# Interface changes in a nanobody designed against NapD

## The starting interface

The starting design was a 119-residue nanobody (VHH) that used all three CDR loops and part of its framework to contact the chaperone NapD from Alphaproteobacteria. All structures and binding changes were computed from predicted interfaces, not measured.

Target sequence: MLNICGCLVHTMPEMTDSVIAAINEIEGGEVHAQEDGRIVVTVEDTETQRASEQIMDMHQIPGVLTVTLTYHHFEEMGASAPNLDQPTH

Starting design: QVQLVESGGGMVQPGGSLRLSCAASGFKLSHYSMSWVRRAPGKGPEWVSYISGSGRRTLYADSVKGRFTISRDNAKNTLYLQMNSLKPEDTALYYCAREGILPGSPDYWGQGTQVTVSS

The predicted pose of the binder on its target:
Amino acid sequence: MLNICGCLVHTMPEMTDSVIAAINEIEGGEVHAQEDGRIVVTVEDTETQRASEQIMDMHQIPGVLTVTLTYHHFEEMGASAPNLDQPTH
Amino acid sequence: QVQLVESGGGMVQPGGSLRLSCAASGFKLSHYSMSWVRRAPGKGPEWVSYISGSGRRTLYADSVKGRFTISRDNAKNTLYLQMNSLKPEDTALYYCAREGILPGSPDYWGQGTQVTVSS
Repeated sequence: MLNICGCLVHTMPEMTDSVIAAINEIEGGEVHAQEDGRIVVTVEDTETQRASEQIMDMHQIPGVLTVTLTYHHFEEMGASAPNLDQPTH
Repeated sequence: QVQLVESGGGMVQPGGSLRLSCAASGFKLSHYSMSWVRRAPGKGPEWVSYISGSGRRTLYADSVKGRFTISRDNAKNTLYLQMNSLKPEDTALYYCAREGILPGSPDYWGQGTQVTVSS
């Protein structure tokens, strides 16, 4: 199980697709979810780049307004089962 | 409209295999981590597996580790679960779930596909 650091990337909503494409080029970065210019990204150390360096690279992406570290714990996914009785709408 | 449609369930004997599919529409699958969740009769939901947006990172519940493999084909907007060495305790309704902004809090899931493992 890998340690995963999370961050919230806030961008202009119309820039979402280009920002996500740029994040996907960051080796240890993964887009987790997105909504209205808010992009949750997970970041992990790679053999060549620490997570902090990758986060700094995200600040440089055109359209990004802020990048904020968060305390989301992806390692315990099995402890937070969804409520499957609700409709998808 | 966000939709997730699971398929591929069925009845198999213990030791058998099934491959579940989840067809996504209304959103780009690559923008989201995805999970499989199951609900056995008389039990609450149980998380089964997780896959990151690119597919590079996968996680499994201990109960299925080594037997199940999650995968995705972002070009086809489809998520998969390969289930091998099936056991009666794997009997459940299986849902694919899209992870939302709050990690561990899926925001959409399908109607599920039934997997029944019995002799």

Residues are numbered sequentially along each chain, not by an antibody scheme.

The CDRs gathered around the target strand running from Gly29 to Glu35. CDR2 surrounded target Glu30, CDR1 hydrogen-bonded to target His32 and Gln34, and CDR3 met the same strand while reaching target Val40 and Phe74. The target's C-terminal stretch lay across the framework, with its Leu84 among binder Val37, Pro45, Tyr95 and Trp109. Each mutant was made from, and compared with, the best design at that point, called the template.

## CDR contacts with the target's helices and strands

The K28R/Y108V mutant ranked lower than the starting design. Lys28 in CDR1 had formed a salt bridge with Asp17 on a target helix, whereas Tyr108 in CDR3 had no consistent partner. The mutant could not be placed reliably on the target. Since arginine keeps the positive charge, the original contacts did not explain the decline.

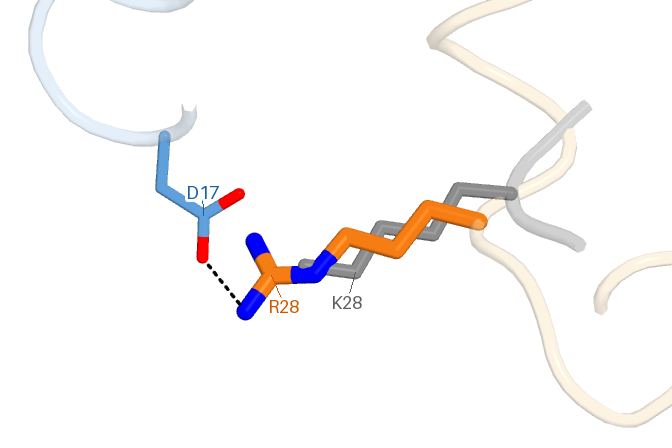
K28R beside target Asp17, with the old side chain in gray, the new one in orange and the target in blue. Here and below, any dashes link polar atoms that lie close in one sampled model; the text goes by what most predictions agree on, which may be fewer bonds.

S54D gave a poorer predicted binder. Ser54 in CDR2 had hydrogen-bonded to target Glu30 through both its backbone and its hydroxyl. The new contacts were uncertain, but aspartate would bring one carboxylate close to another, making repulsion a likely cause.

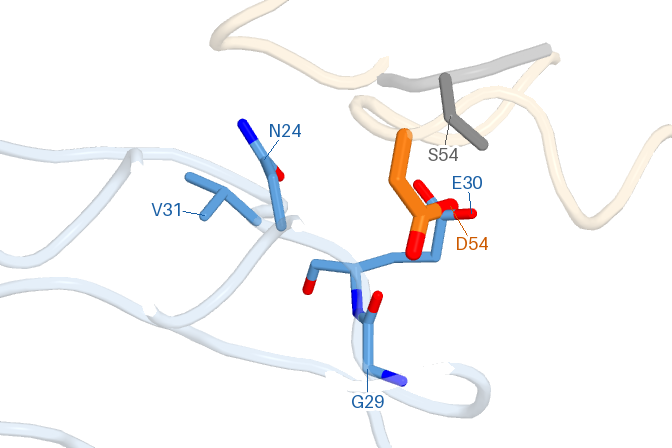
S54D laid onto the template's pose, near target Asn24, Gly29, Glu30 and Val31.

R57M also ranked lower. Arg57 in CDR2 had rested against target Ile4, hydrogen-bonded to target Thr42 and formed a salt bridge with target Glu44. No dependable structure emerged for the mutant complex. Methionine is long enough for nonpolar contact but lacks the charged, hydrogen-donating tip that this acidic patch probably favored.

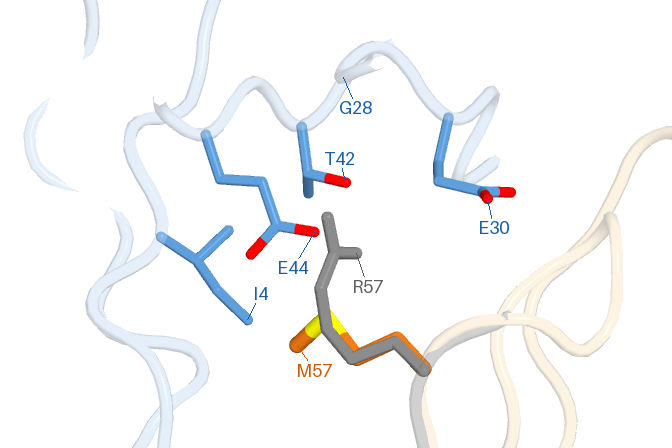
R57M laid onto the template's pose, near target Ile4, Glu30, Thr42 and Glu44.

With P103A, the design was a poorer predicted binder. Pro103 in CDR3 had lain against the rings of target His72 and Phe74. Alanine offers less surface and frees the backbone, so it may have reduced the packing or loosened the loop, although the modelled complex was too uncertain to tell.

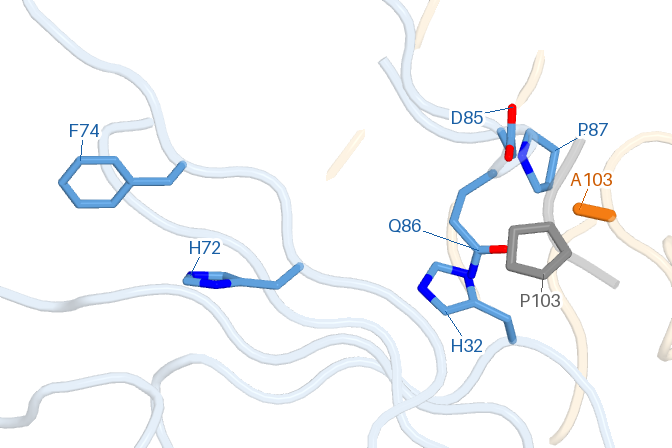
P103A with surrounding target residues, including His32, His72 and Phe74.

The I101Y mutant ranked below the template. Ile101 in CDR3 had fitted against Gln34, Glu35 and Val40 on the target's strands. The tyrosine's position was unresolved, but its broad ring plausibly matched this surface less well than a compact, branched side chain.

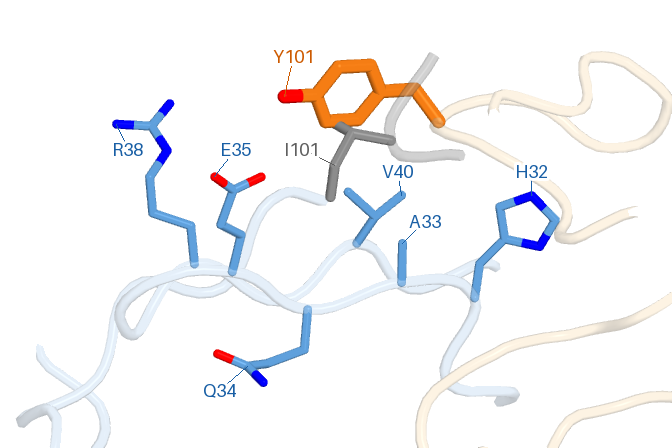
I101Y among target residues including Gln34, Glu35, Arg38 and Val40.

G53W/I101W likewise produced a poorer predicted binder, leaving the starting design as the template. Gly53 in CDR2 had only grazed target Glu30 and Val31, while binder Ile101 had occupied the surface by target Val40. An indole could have crowded either site, but the changes came together and the mutant's binding mode was unclear.

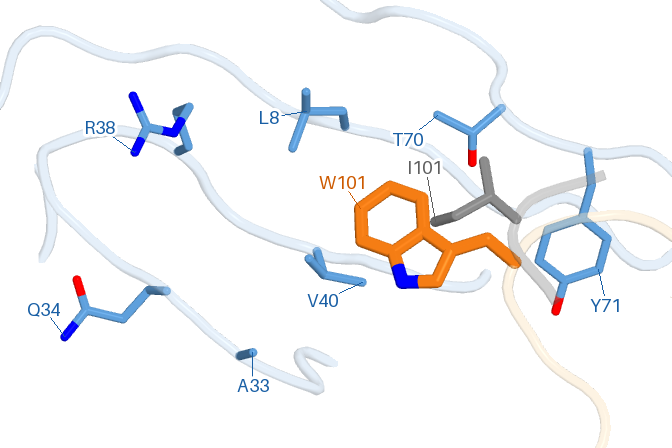
I101W among target residues including Leu8, Gln34, Val40 and Tyr71.

## CDR3 and its neighboring loops

E99S ranked higher and became the template. Glu99 in CDR3 had leaned against target His32, and serine kept that contact with a small, neutral side chain. The benefit may have come from removing a carboxylate that had no salt bridge to the target. Elsewhere, binder Pro103 exchanged target His72 for Tyr71, binder Gly100 lost its backbone hydrogen bond to target His32, and binder Arg56 stopped packing against target Glu30. The contacts alone therefore did not account for the gain.

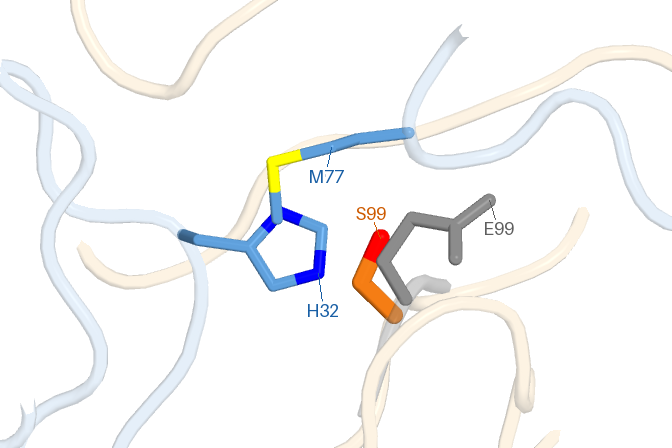
E99S beside target His32 and Met77.

Against this new template, S35G/G104Y was a far poorer predicted binder. Ser35 in CDR1 had hydrogen-bonded to the backbone of target Gly78, and the backbone of Gly104 in CDR3 to target Ser80. The mutant had no well-defined placement. Removing the hydroxyl and replacing a flexible glycine with a bulky ring could each have disturbed the hold on the target's C-terminal stretch.

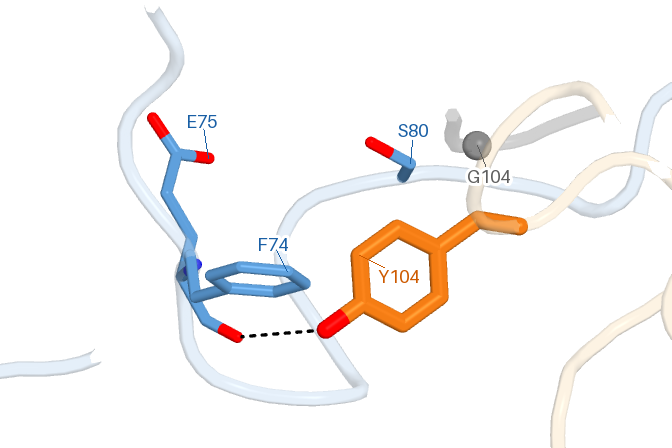
G104Y near target Phe74, Glu75 and Ser80.

R56N/I101L ranked far lower as well. Arg56 in CDR2 had bonded to the backbone of target Gly29 and paired with the charge of Glu30, while binder Ile101 had contacted target Ala33, Gln34, Glu35, Arg38 and Val40. Asparagine is shorter than arginine and neutral, and leucine branches at a different carbon from isoleucine. Either difference could have mattered, and the new contacts could not be established.

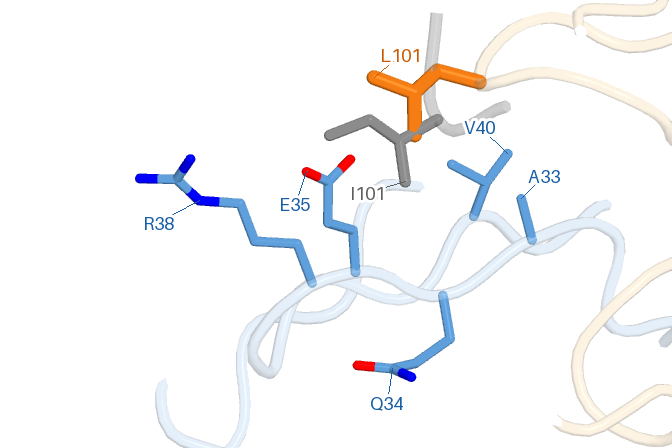
I101L among target Ala33, Gln34, Glu35, Arg38 and Val40.

A much poorer predicted binder resulted from S33E/R57L. Ser33 in CDR1 had held target His32 through a backbone-to-backbone hydrogen bond, a side-chain hydrogen bond and close packing. Binder Arg57 had supplied the salt bridge to target Glu44, which leucine cannot form. Glutamate may also have been too large for the serine's site, though the structure was too doubtful to confirm this.

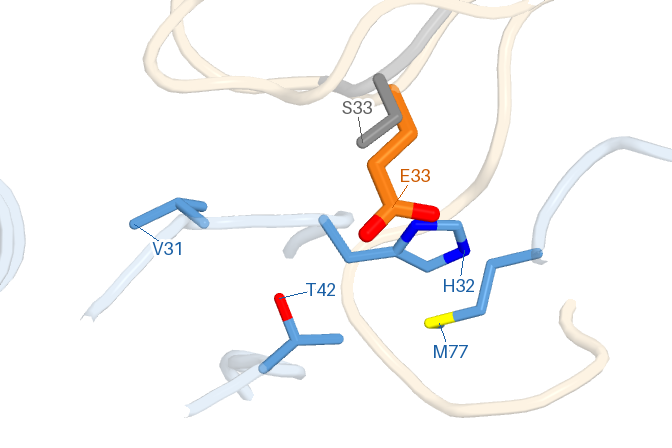
S33E laid onto the template's pose, near target Val31, His32, Thr42 and Met77.

I101M ranked lower than the template, although methionine reached the same target residues as isoleucine. Hydrogen bonds appeared from binder His31, Tyr50 and Arg56 to target Asp17, His32 and the Asn24 backbone, respectively. Meanwhile, binder Ser99 lost its packing against target His32, as did binder Pro103 against target Tyr71. Together with the earlier changes at this position, the result suggested that isoleucine's rigid, beta-branched shape mattered beyond simple hydrophobicity.

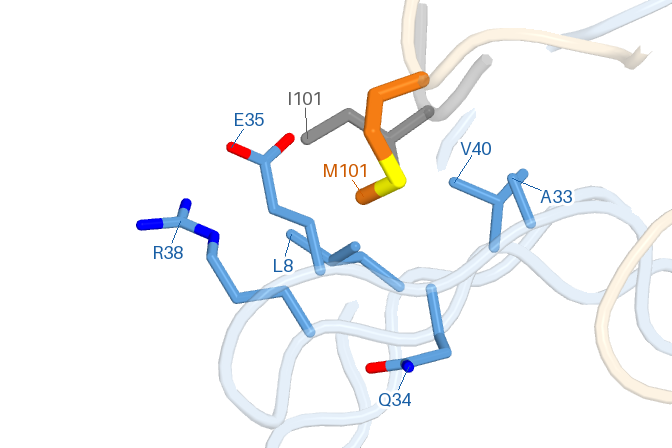
I101M among target residues including Ala33, Gln34, Glu35, Arg38 and Val40.

The S99R/Y108W mutant was a poorer predicted binder, so the template still carried E99S alone. Binder Arg99 stayed against target His32. Binder Tyr108 had touched target Thr88 and His89 in this template, but tryptophan retained only His89. Binder Trp109 also lost contact with target Pro82, while binder Tyr50 gained a hydrogen bond to target His32. Reduced contact with the target's tail, or the return of a long, charged residue at binder position 99, could explain the decline.

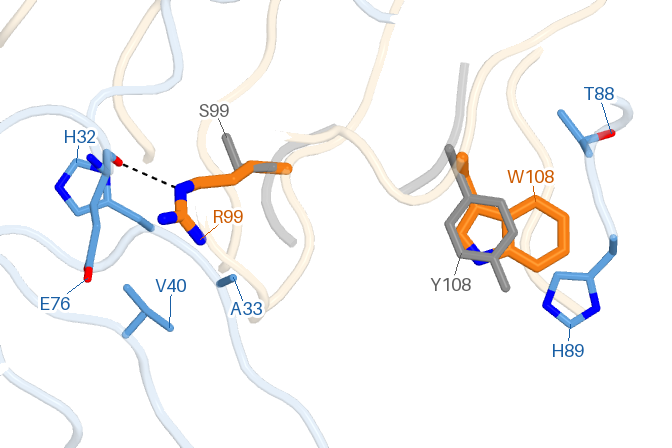
S99R/Y108W with target residues including His32, Thr88 and His89.

## Along the target strand from Glu30 to Gln34

G53S/G100S gave a better predicted binder, and both changes were carried forward. Where glycine had made only glancing contact, Ser53 in CDR2 hydrogen-bonded to the backbone of target Val31. Ser100 in CDR3, like the glycine before it, only brushed target His32 and Ala33. Binder Trp47 gained contact with target Ala81, binder Arg56 replaced Ser52 in packing against target Glu30, and binder Pro103 lost target Tyr71. A small hydroxyl satisfying the strand's backbone was a plausible source of the gain, but neither change was tested alone.

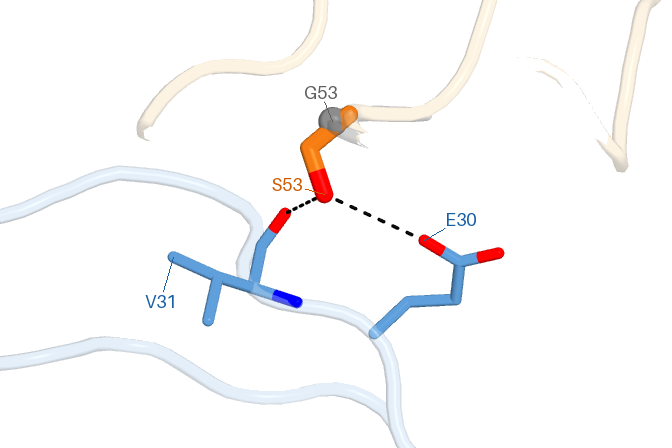
G53S beside target Glu30 and Val31.

Y32E/P106L ranked far lower. Tyr32 in CDR1 had covered target Ala33 and Gln34 and hydrogen-bonded to the Gln34 backbone, whereas glutamate kept only the Ala33 contact. Neighboring binder His31 also lost its hold on target Gln34, and binder Asp107 came close to the like charge of target Glu35. Leu106 in CDR3 preserved proline's contact with target Pro82. These shifts pointed toward the missing tyrosine, although removing the proline may also have altered CDR3.

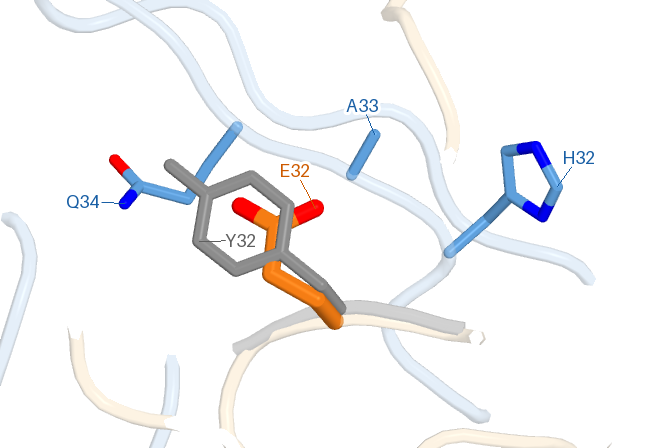
Y32E beside target His32, Ala33 and Gln34.

With S33Q/S100M, the design was again a far poorer predicted binder. Binder Ser33 had been closely bonded to target His32, with binder Ser100 at the fringe of target His32 and Ala33. The mutant's orientation was uncertain. Longer side chains may have crowded the backbone pairing with the strand, an interpretation that also fitted the earlier mutant containing S33E.

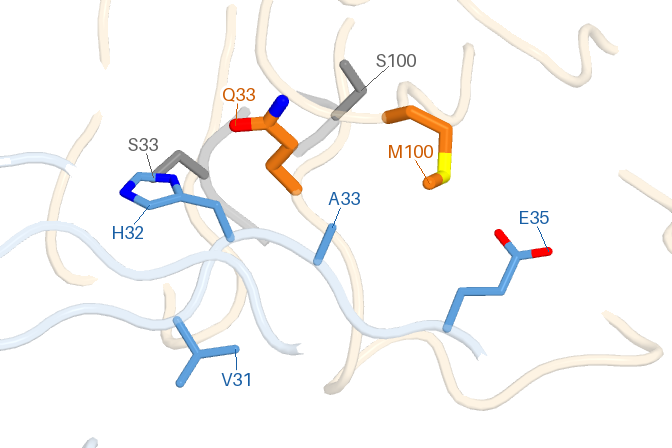
S33Q/S100M near target Val31, His32, Ala33 and Glu35.

The S52G/R56K mutant ranked higher and replaced the template. In CDR2, Gly52 gave up serine's hydrogen bond to target Glu30, and Lys56 gave up arginine's salt bridge to it. However, lysine kept the bonds to the target backbone at Glu27 and Gly29 and added others at Asn24 and Ile26. The backbones of binder Gly55 and Lys56 now bonded to target Glu30, while binder Ser53 and Ser54 settled against target Val31 and Glu30, respectively. Lysine's compact ammonium group probably suited the cluster of carbonyls at the end of the target helix, and glycine may have let the loop wrap more closely.

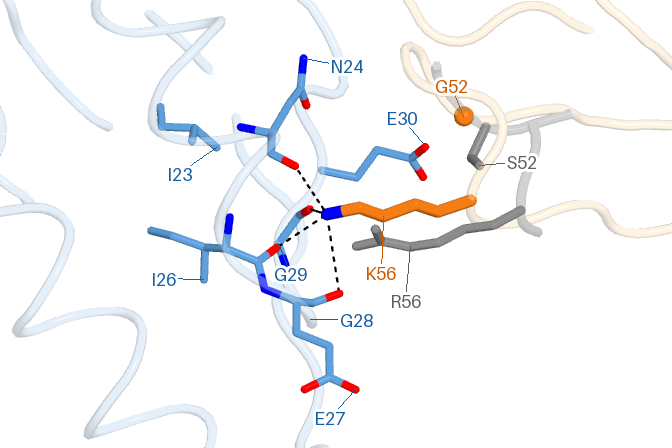
S52G/R56K with target residues including Asn24, Ile26, Glu27, Gly29 and Glu30.

S54I made a better predicted binder and was retained. Ile54 in CDR2 lost the hydroxyl bond to target Glu30 but kept the backbone bond and packing, and it reached Asn24 on the target helix. Binder Ser53 added a backbone bond to target Glu30, and binder Ser33 and Tyr50 extended their contacts with target His32, while binder Arg39 lost contact with target Leu84. Set beside S54D, this suggested that the hydroxyl was dispensable in this template and that the site preferred nonpolar surface to negative charge.

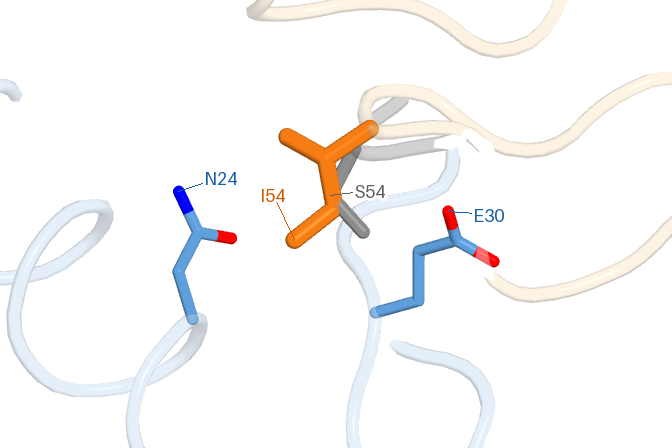
S54I beside target Asn24 and Glu30.

## The whole interface

The best design overall carried S52G/G53S/S54I/R56K/E99S/G100S. It ranked far higher than the starting design, and its interface was predicted with confidence.

Final design: QVQLVESGGGMVQPGGSLRLSCAASGFKLSHYSMSWVRRAPGKGPEWVSYIGSIGKRTLYADSVKGRFTISRDNAKNTLYLQMNSLKPEDTALYYCARSSILPGSPDYWGQGTQVTVSS

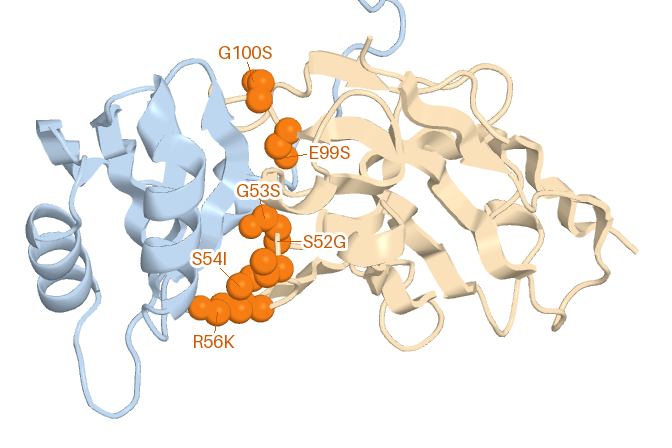
The final complex, with the target in pale blue, the binder in pale orange and the side chains that differ from the start as orange spheres.

The predictions favored a binder that closely followed the target strand from Glu30 to Glu35. In CDR2, this meant backbone hydrogen bonds around target Glu30, small residues at positions 52 and 53, a nonpolar isoleucine at 54, lysine at 56 for the target's backbone carbonyls, and arginine at 57 for target Glu44. The preferences at 52, 53 and 56 rested on paired changes. In CDR1 and CDR3, the favored arrangement placed small serines at 33 and 99 against target His32, tyrosine at 32 over target Gln34, isoleucine at 101 by target Val40, and proline at 103. The framework's hydrophobic contacts with target Pro82 and Leu84 persisted but were never varied.

The predictions disfavored an acidic side chain at binder position 54, loss of the charge at 57, and replacement of binder Ile101 or Pro103. Less directly, the paired changes argued against long side chains facing target His32, removal of the aromatic ring at binder position 32, and disruption of the hydrogen bonds to the target's C-terminal stretch.